# Minibinder design against a DUF3253 domain-containing protein

The target is a DUF3253 domain-containing protein from Alphaproteobacteria, possibly a single domain of it.

Target sequence: MDDVTLKELMLEALEKAGGSSLSPSEFGRAAGGDPSGPKPAWRALLRQIERVAIVLESEGVLVALRKGKPVPISEAKGVIRYGPPPRV

Starting binder, 91 residues: SIFSEREIERFRRDIVRVIRLARRGRLSEDSPVFRRVLRTLRRSGYYDEDDMREVFREAKRAARRGREEYAEVLIDALLEMADPIFDAWDD

The two are predicted to dock like this:
């Protein structure tokens, strides 16, 4: 899957979430990943999702959250979720 | 990487076994294979105890919707956490 297609699917997933945050696996499932087995298709997307999330972060339309608080993706470690930025 | 090829292979097998146990409703915190997976995650230096607690809390919340939801949320979280470990091996 190319990055442009994934970016559009991730933006659609954020919009459908209505302001809630999503985990990387929730994005992968929304992008059409197979939910079954130890090698589900969304796992293969995890690195691509992070790469596209960095682009979306730079565009101001996505933030990474750790423990409920915004954190730059480049500094993020541990369990991360992605959500819309706080209101401007 | 702090993990040898042999350690990564064992971690892959352990994750498959944990997934199977979870889907059959036989996974417990005392399962040796599960404790090995969690130890490997902690050893990576990427996750702290708050990360582990958050994952279990989220899975327990999902359990209100059914045992299968508990297993799938937990499995997804474990696979997300395992991904950087496989990536770090390649370095």
């Amino acid at each position: 899957m190319d990055d442009v297609t994934l970016k559009e699917l991730m933006l659609e997933a954020l919009e459908k979430a209505g302001g809630s945050s999503l985990s990387p696996s929730e994005f992968g499932r929304a992008a059409g990943g197979d939910p079954s087995g130890p090698k589900p298709a969304w796992r293969a997307l995890l690195r691509q999702i992070e790469r596209v999330a960095i682009v979306l972060e730079s565009e101001g339309v996505l933030v990474a959250l750790r423990k409920g608080k915004p954190v730059p993706i480049s500094e993020a470690k541990g369990v991360i979720r992605y959500g819309p930025p706080p209101r401007v | 990487s702090i993990f040898s090829e042999r350690e990564i292979e064992r971690f892959r097998r352990d994750i498959v076994r944990v997934i199977r146990l979870a889907r059959r409703g036989r996974l417990s915190e005392d399962s040796p294979v599960f404790r090995r997976v969690l130890r490997t995650l902690r050893r990576s230096g990427y996750y702290d105890e708050d990360d582990m607690r958050e994952v279990f809390r989220e899975a327990k919340r999902a359990a209100r919707r059914g045992r299968e939801e508990y297993a799938e949320v937990l499995i997804d979280a474990l696979l997300e956490m395992a991904d950087p470990i496989f990536d770090a091996w390649d370095d």

The target's site is rich in arginine. It spans helical residues (P24, S25, E26, R29, W42, R43, L46, R47), loop residues (S23, P35, S36, R66, K67, G78, V79, I80) and R81 on a strand. All structures and binding effects here come from computation, not laboratory measurement.

Mutations are always in the binder, and each round is compared with the incumbent, the best design so far.

## Round 1: E54Y/E80Y

E54, in helix 3, has no steady target contact. E80, in helix 4, lies against target P24 and S25 and hydrogen bonds to S23 and S25, including the S25 backbone.

The variant ranks worse and is dropped. It cannot be placed reliably on the target. Losing the E80 hydrogen bonds is a plausible cause, though this round cannot separate the mutations.

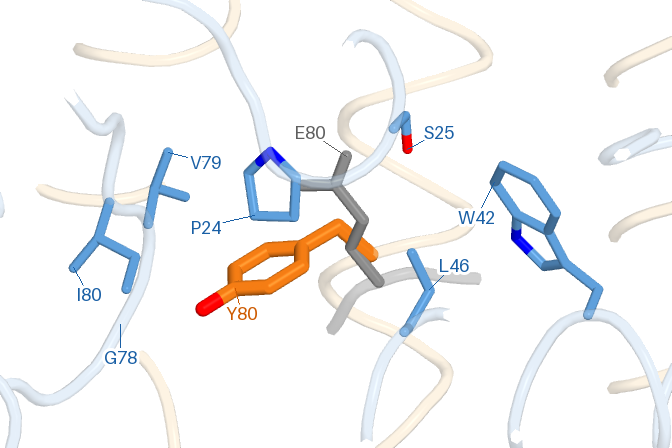
E80Y near target P24, S25, W42 and L46, with the old side chain gray, the new one orange and target residues blue. The close-ups each come from a single predicted structure, whose polar contacts are dashed; some don't hold up in repeat predictions, and the text doesn't count them.

## Round 2: E54Y/V73Q

Neither E54 nor V73, in helix 4, touches the target consistently.

The pair is expected to help and becomes the incumbent. Y54 rests against target V79, while Q73 finds no steady partner, and several contacts shift elsewhere. Covering a hydrophobic side chain with a ring may explain the gain, but neither mutation is isolated. The result also points to E80Y as the problem in round 1.

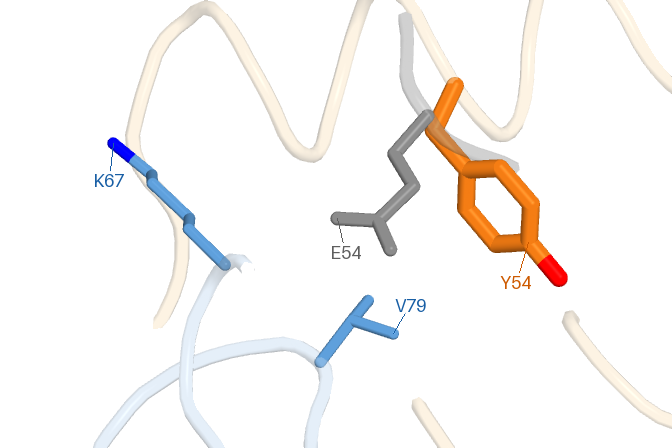
E54Y with target K67 and V79.

## Round 3: I19Q/R23L

In helix 1, I19 grazes target K39, and R23 lies against target S36 and hydrogen bonds to it.

Binding is predicted to weaken, so the incumbent stays. Q19 hydrogen bonds to K39, but L23 loses touch with the target. The new bond may not make up for the one to S36, which a leucine side chain cannot form.

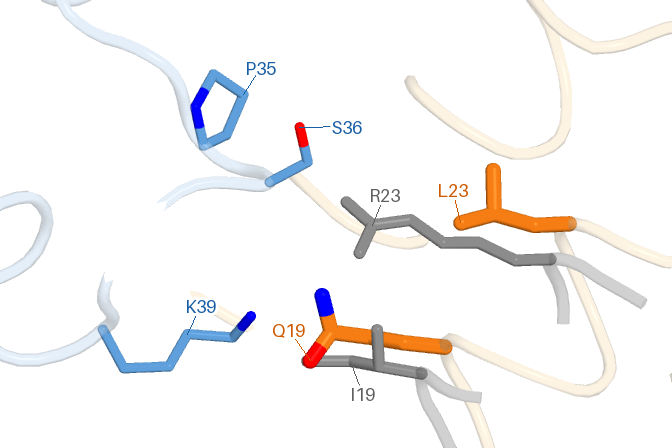
I19Q/R23L with target P35, S36 and K39.

## Round 4: Y46F/R53K

Y46, in a binder loop, makes a backbone-to-backbone hydrogen bond with target G78. R53, in helix 3, has no lasting contact.

These conservative mutations rank worse and are discarded. F46 only brushes G78, without the hydrogen bond, and K53 has no steady partner. The lost bond did not involve the tyrosine hydroxyl, and the contacts leave the cause unclear.

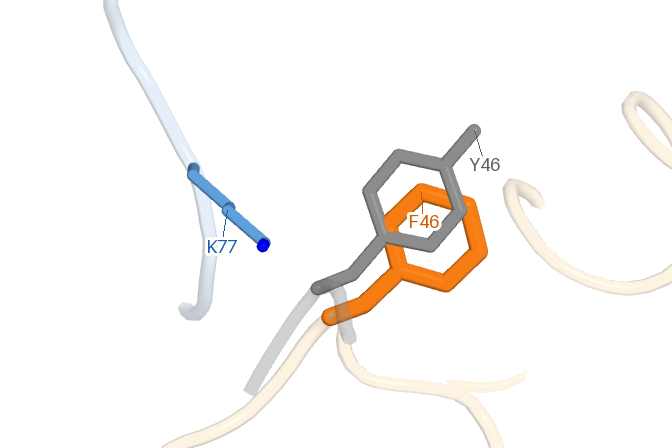
Y46F beside target K77.

## Round 5: Y46I

The same Y46, with its backbone bond to target G78, now changes alone.

This design is predicted to bind more tightly and takes over. I46 makes only light contact with target K77 and G78, but the neighboring binder residue Y47 gains contact with target V79. The backbone bond is evidently dispensable, and a smaller, branched side chain may let the loop settle better.

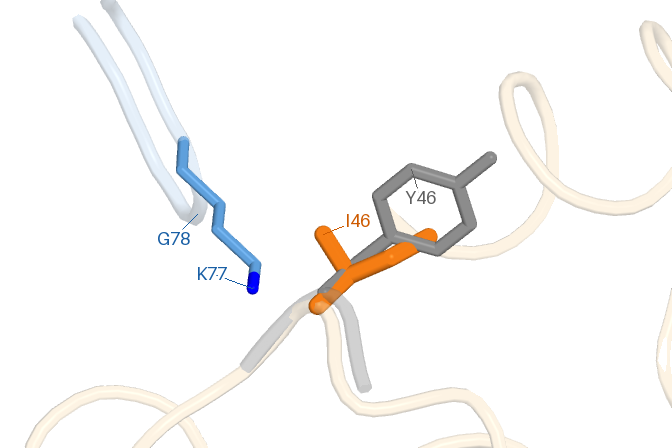
Y46I with target K77 and G78.

## Round 6: R23Q/D51W

R23 skims target P35, S36 and G37. D51, in helix 3, forms a salt bridge with target R66 and touches V79.

The variant ranks far worse and is set aside. Its position on the target becomes uncertain. Tryptophan removes the charge paired with R66 and adds considerable bulk, a likely cost, although R23Q may contribute.

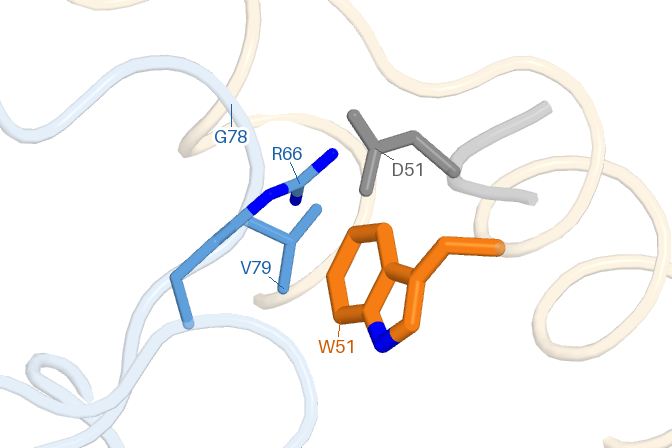
D51W, laid onto the earlier design's pose, with target R66, G78 and V79.

## Round 7: V16W/D48I

V16, in helix 1, contacts target P38 in the starting design and the incumbent. The loop residue D48 forms salt bridges with target R66 and K67.

The pair is expected to hurt badly and is not kept. No dependable binding arrangement emerges. Isoleucine cannot balance the basic patch, and tryptophan may crowd P38, so either could be responsible.

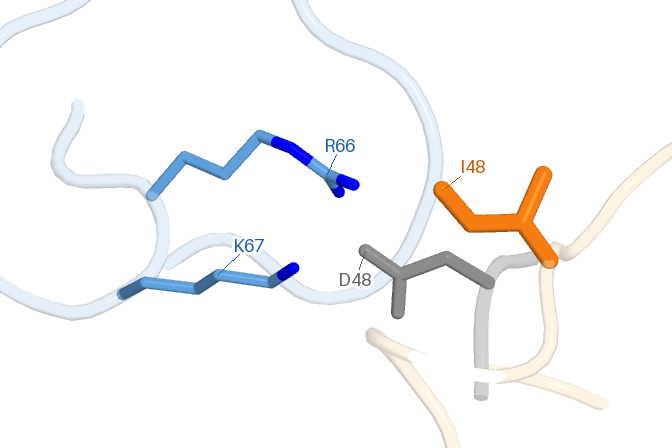
D48I with target R66 and K67.

## Round 8: E80A

E80 still sits against target P24 and S25, hydrogen bonding to S23 and to the side chain and backbone of S25.

Alanine is predicted to bind far more weakly, and E80 stays. The complex no longer has a well-defined pose. Since nothing else changes, this suggests that the glutamate anchors the binder at the start of the target helix, where a carboxylate can accept bonds from serine hydroxyls and an exposed backbone amide.

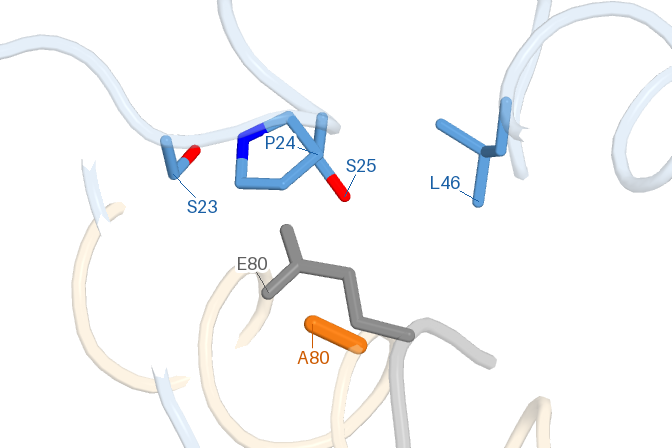
E80A with target S23, P24, S25 and L46.

## Round 9: D76A

D76, in helix 4, touches target S25 and forms a salt bridge with R29.

The mutation ranks worse, leaving the incumbent in place. A76 keeps only faint contact with both residues. The lost charge pairing probably accounts for the cost in this background.

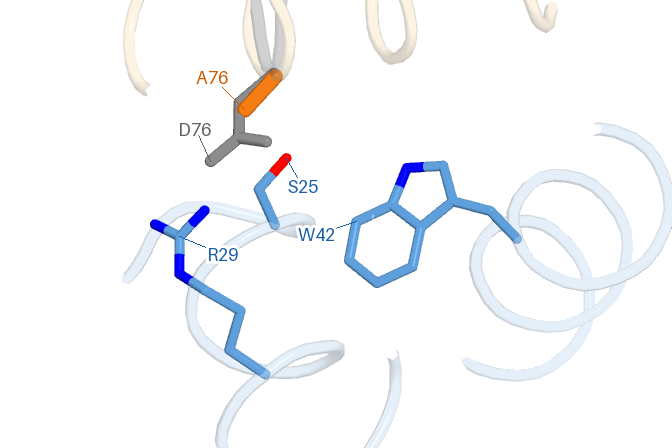
D76A with target S25, R29 and W42.

## Round 10: E80Q

Glutamine replaces E80, the hydrogen-bond partner of target S23 and S25, with an amide of similar size.

Predicted binding is much weaker, and the mutation is rejected. Again the binder cannot be positioned with confidence. Shape and polarity alone appear insufficient: the site probably needs the negative charge, or a group in which both oxygens accept hydrogen bonds.

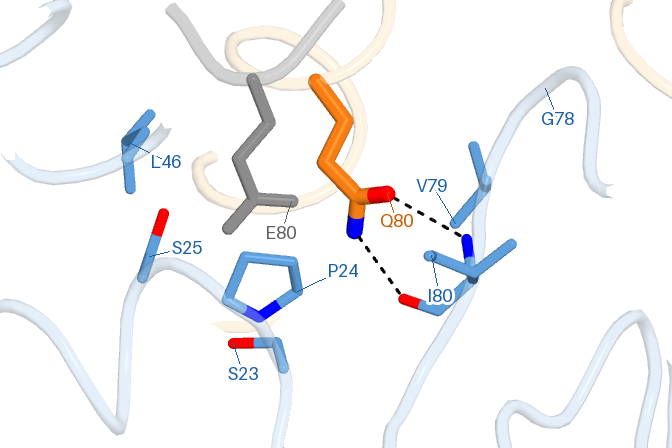
E80Q with target S23, P24, S25 and L46.

## Round 11: D76A/D83S

D76 contacts target S25 and pairs with R29. D83, further along helix 4, forms a salt bridge with target R43.

Together the mutations rank better, and both carry forward. A76 lightly touches S25 and R29, and S83 lightly touches R43 and L46. Because D76A alone ranks worse, D83S appears to supply the gain, at least alongside A76. The contacts do not explain why giving up these salt bridges is favorable.

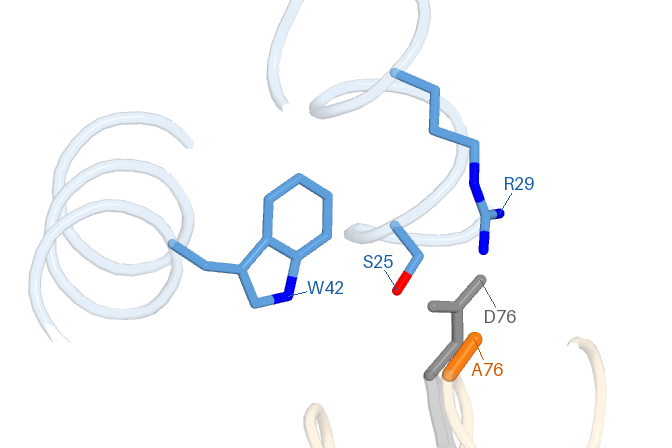
D76A with target S25, R29 and W42.

## Round 12: E80R/M81I

E80 holds its hydrogen bonds to target S23 and S25, while M81 leans on target V79.

This variant ranks far below the incumbent and is dropped. It has no reliable placement, like every other replacement of E80. Reversing that charge is the likely reason, and the effect of M81I remains unknown.

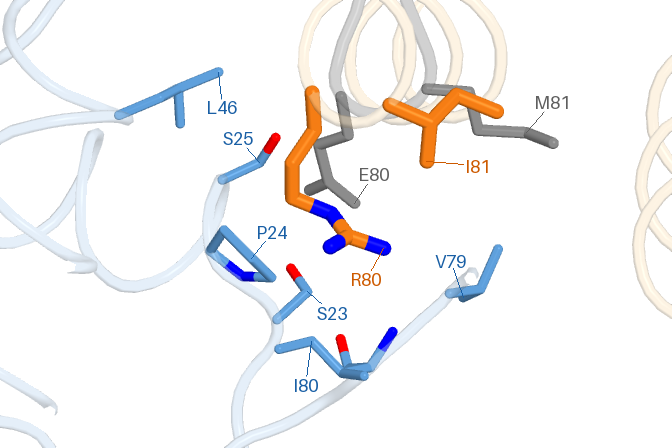
E80R/M81I, laid onto the earlier design's pose, with target S23, P24, S25 and V79.

## Round 13: V55P/L79A

V55, in helix 3, makes no steady target contact. L79, in helix 4, lies against target K39 and W42.

Tighter binding is predicted, making this the new incumbent. P55 has no steady contact either, A79 keeps W42, and the pose shifts. Binder E58 gains a salt bridge with target R81, though it also nears the like-charged E26, and binder Q73 hydrogen bonds to target R29. Binder D50 loses its bridge to K67, and D51 its bond to the V79 backbone.

The smaller side chain may let helix 4 sit closer, or proline may reshape helix 3. Their shares cannot be separated.

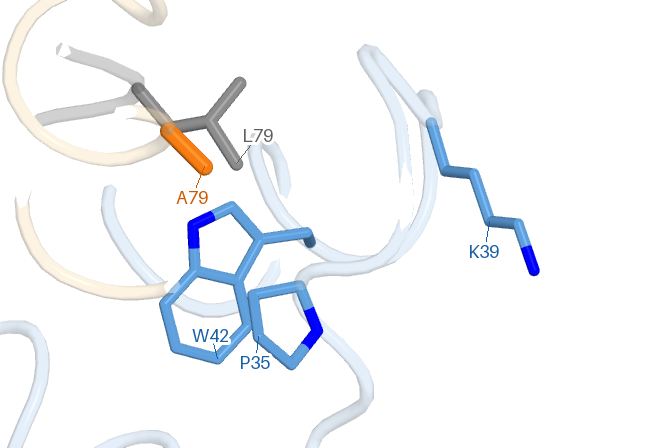
L79A with target P35, K39 and W42.

## Round 14: R23Q/A79I

R23 hydrogen bonds to target S36, and A79 rests on target W42.

The change is expected to hurt greatly and is not adopted. Q23 loses steady contact. I79 reaches K39 as well as W42, but the bridge from binder E58 to target R81 disappears, as do the contacts of binder S83 with R43 and F86 with P38. Renewed bulk may disturb the shifted pose, although every variant lacking R23 also ranks worse.

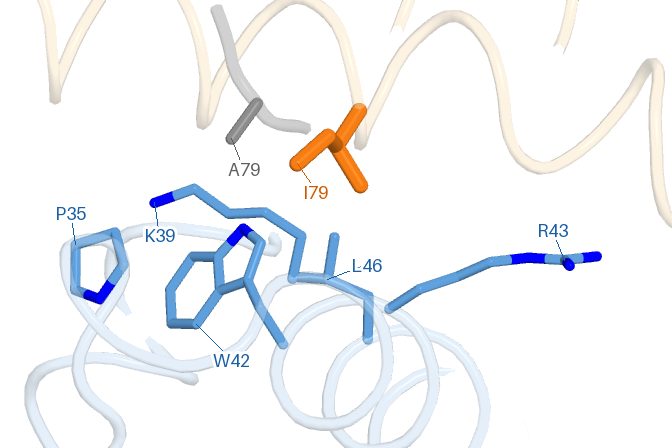
A79I with target P35, K39, W42 and R43.

## Round 15: I46V

I46 has only glancing contact with target K77 and G78.

Valine ranks better and is retained. V46 just brushes G78, and binder G45 loses a backbone hydrogen bond to K77. No new contact explains the gain, but it fits a preference for a compact, branched residue in this loop.

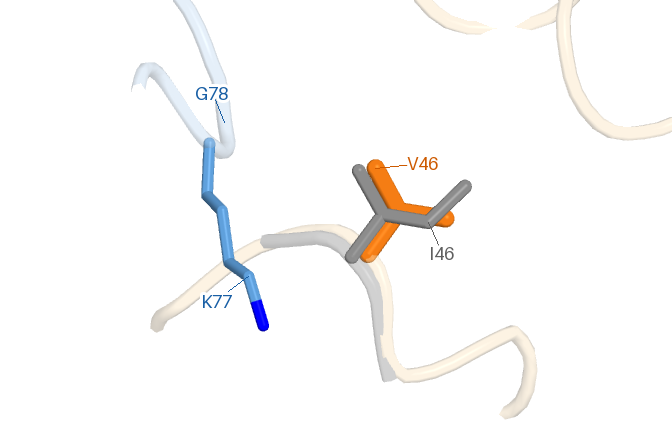
I46V with target K77 and G78.

## Round 16: E58A/R61H

In helix 3, E58 hydrogen bonds to target S23 and pairs with R81, while lying near E26. R61 rests against target R81 despite their shared charge.

The design is predicted to bind much more weakly, so the incumbent stands. Neither new residue keeps a steady contact, and binder Q73 loses its hydrogen bonds to target S25 and R29. Relieving like-charge repulsion apparently does not repay the lost interactions, though neither mutation is tested alone.

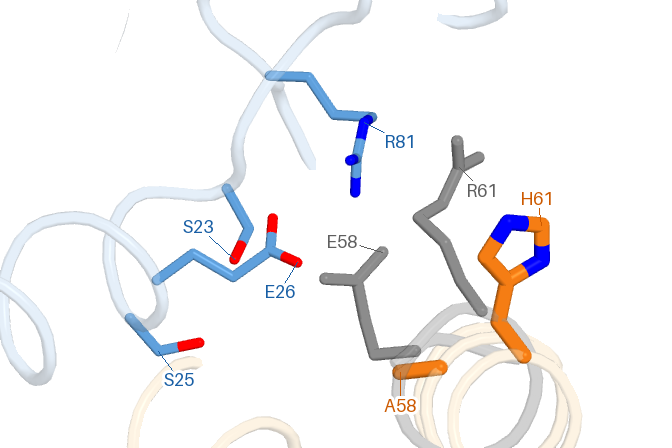
E58A/R61H with target S23, S25, E26 and R81.

## The final design

The best design comes from round 15 and carries Y46V/E54Y/V55P/V73Q/D76A/L79A/D83S. It ranks far better than the start, with a confidently predicted interface.

Final sequence: SIFSEREIERFRRDIVRVIRLARRGRLSEDSPVFRRVLRTLRRSGVYDEDDMRYPFREAKRAARRGREEYAEQLIAALAEMASPIFDAWDD

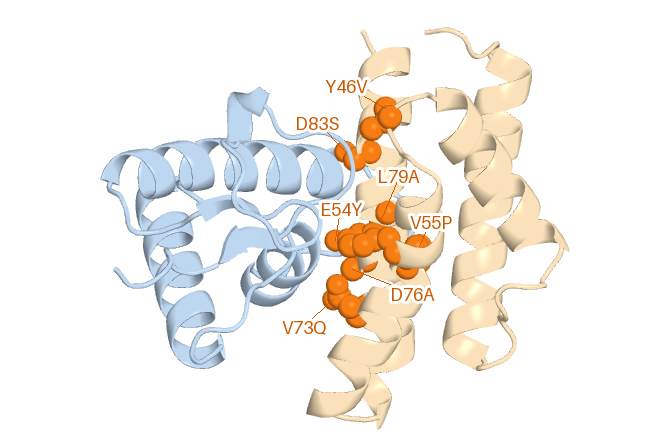
The final complex, with the target pale blue, the binder pale orange and side chains that differ from the start as orange spheres.

## What this target wants

Above all, the predictions favor glutamate at binder position 80, hydrogen bonded to target S25 beside P24. Even glutamine fails to substitute.

They also favor acidic partners for the target's basic residues: binder D48 and D51 at R66 and K67, and E58 at R81, although these are tested only in paired mutations. The final model adds untested bridges from binder E69 to R29, D87 to R43 and R47, D90 to R43, and R65 to E26. Not every bridge is needed, since the favored design has small residues, A76 and S83, in place of aspartates.

Target V79 is covered by binder Y47, Y54 and M81, while A76 and A79 lie against P35 and W42. Binder Q73 and R23 supply hydrogen bonds, to S25 and R29 and to S36 respectively. At position 46, valine is preferred to isoleucine, and isoleucine to tyrosine.

The predictions argue against replacing E80 and, less firmly, against replacing R23, putting hydrophobic residues at 48 or 51, removing E58 and R61 together, or restoring bulk at 79.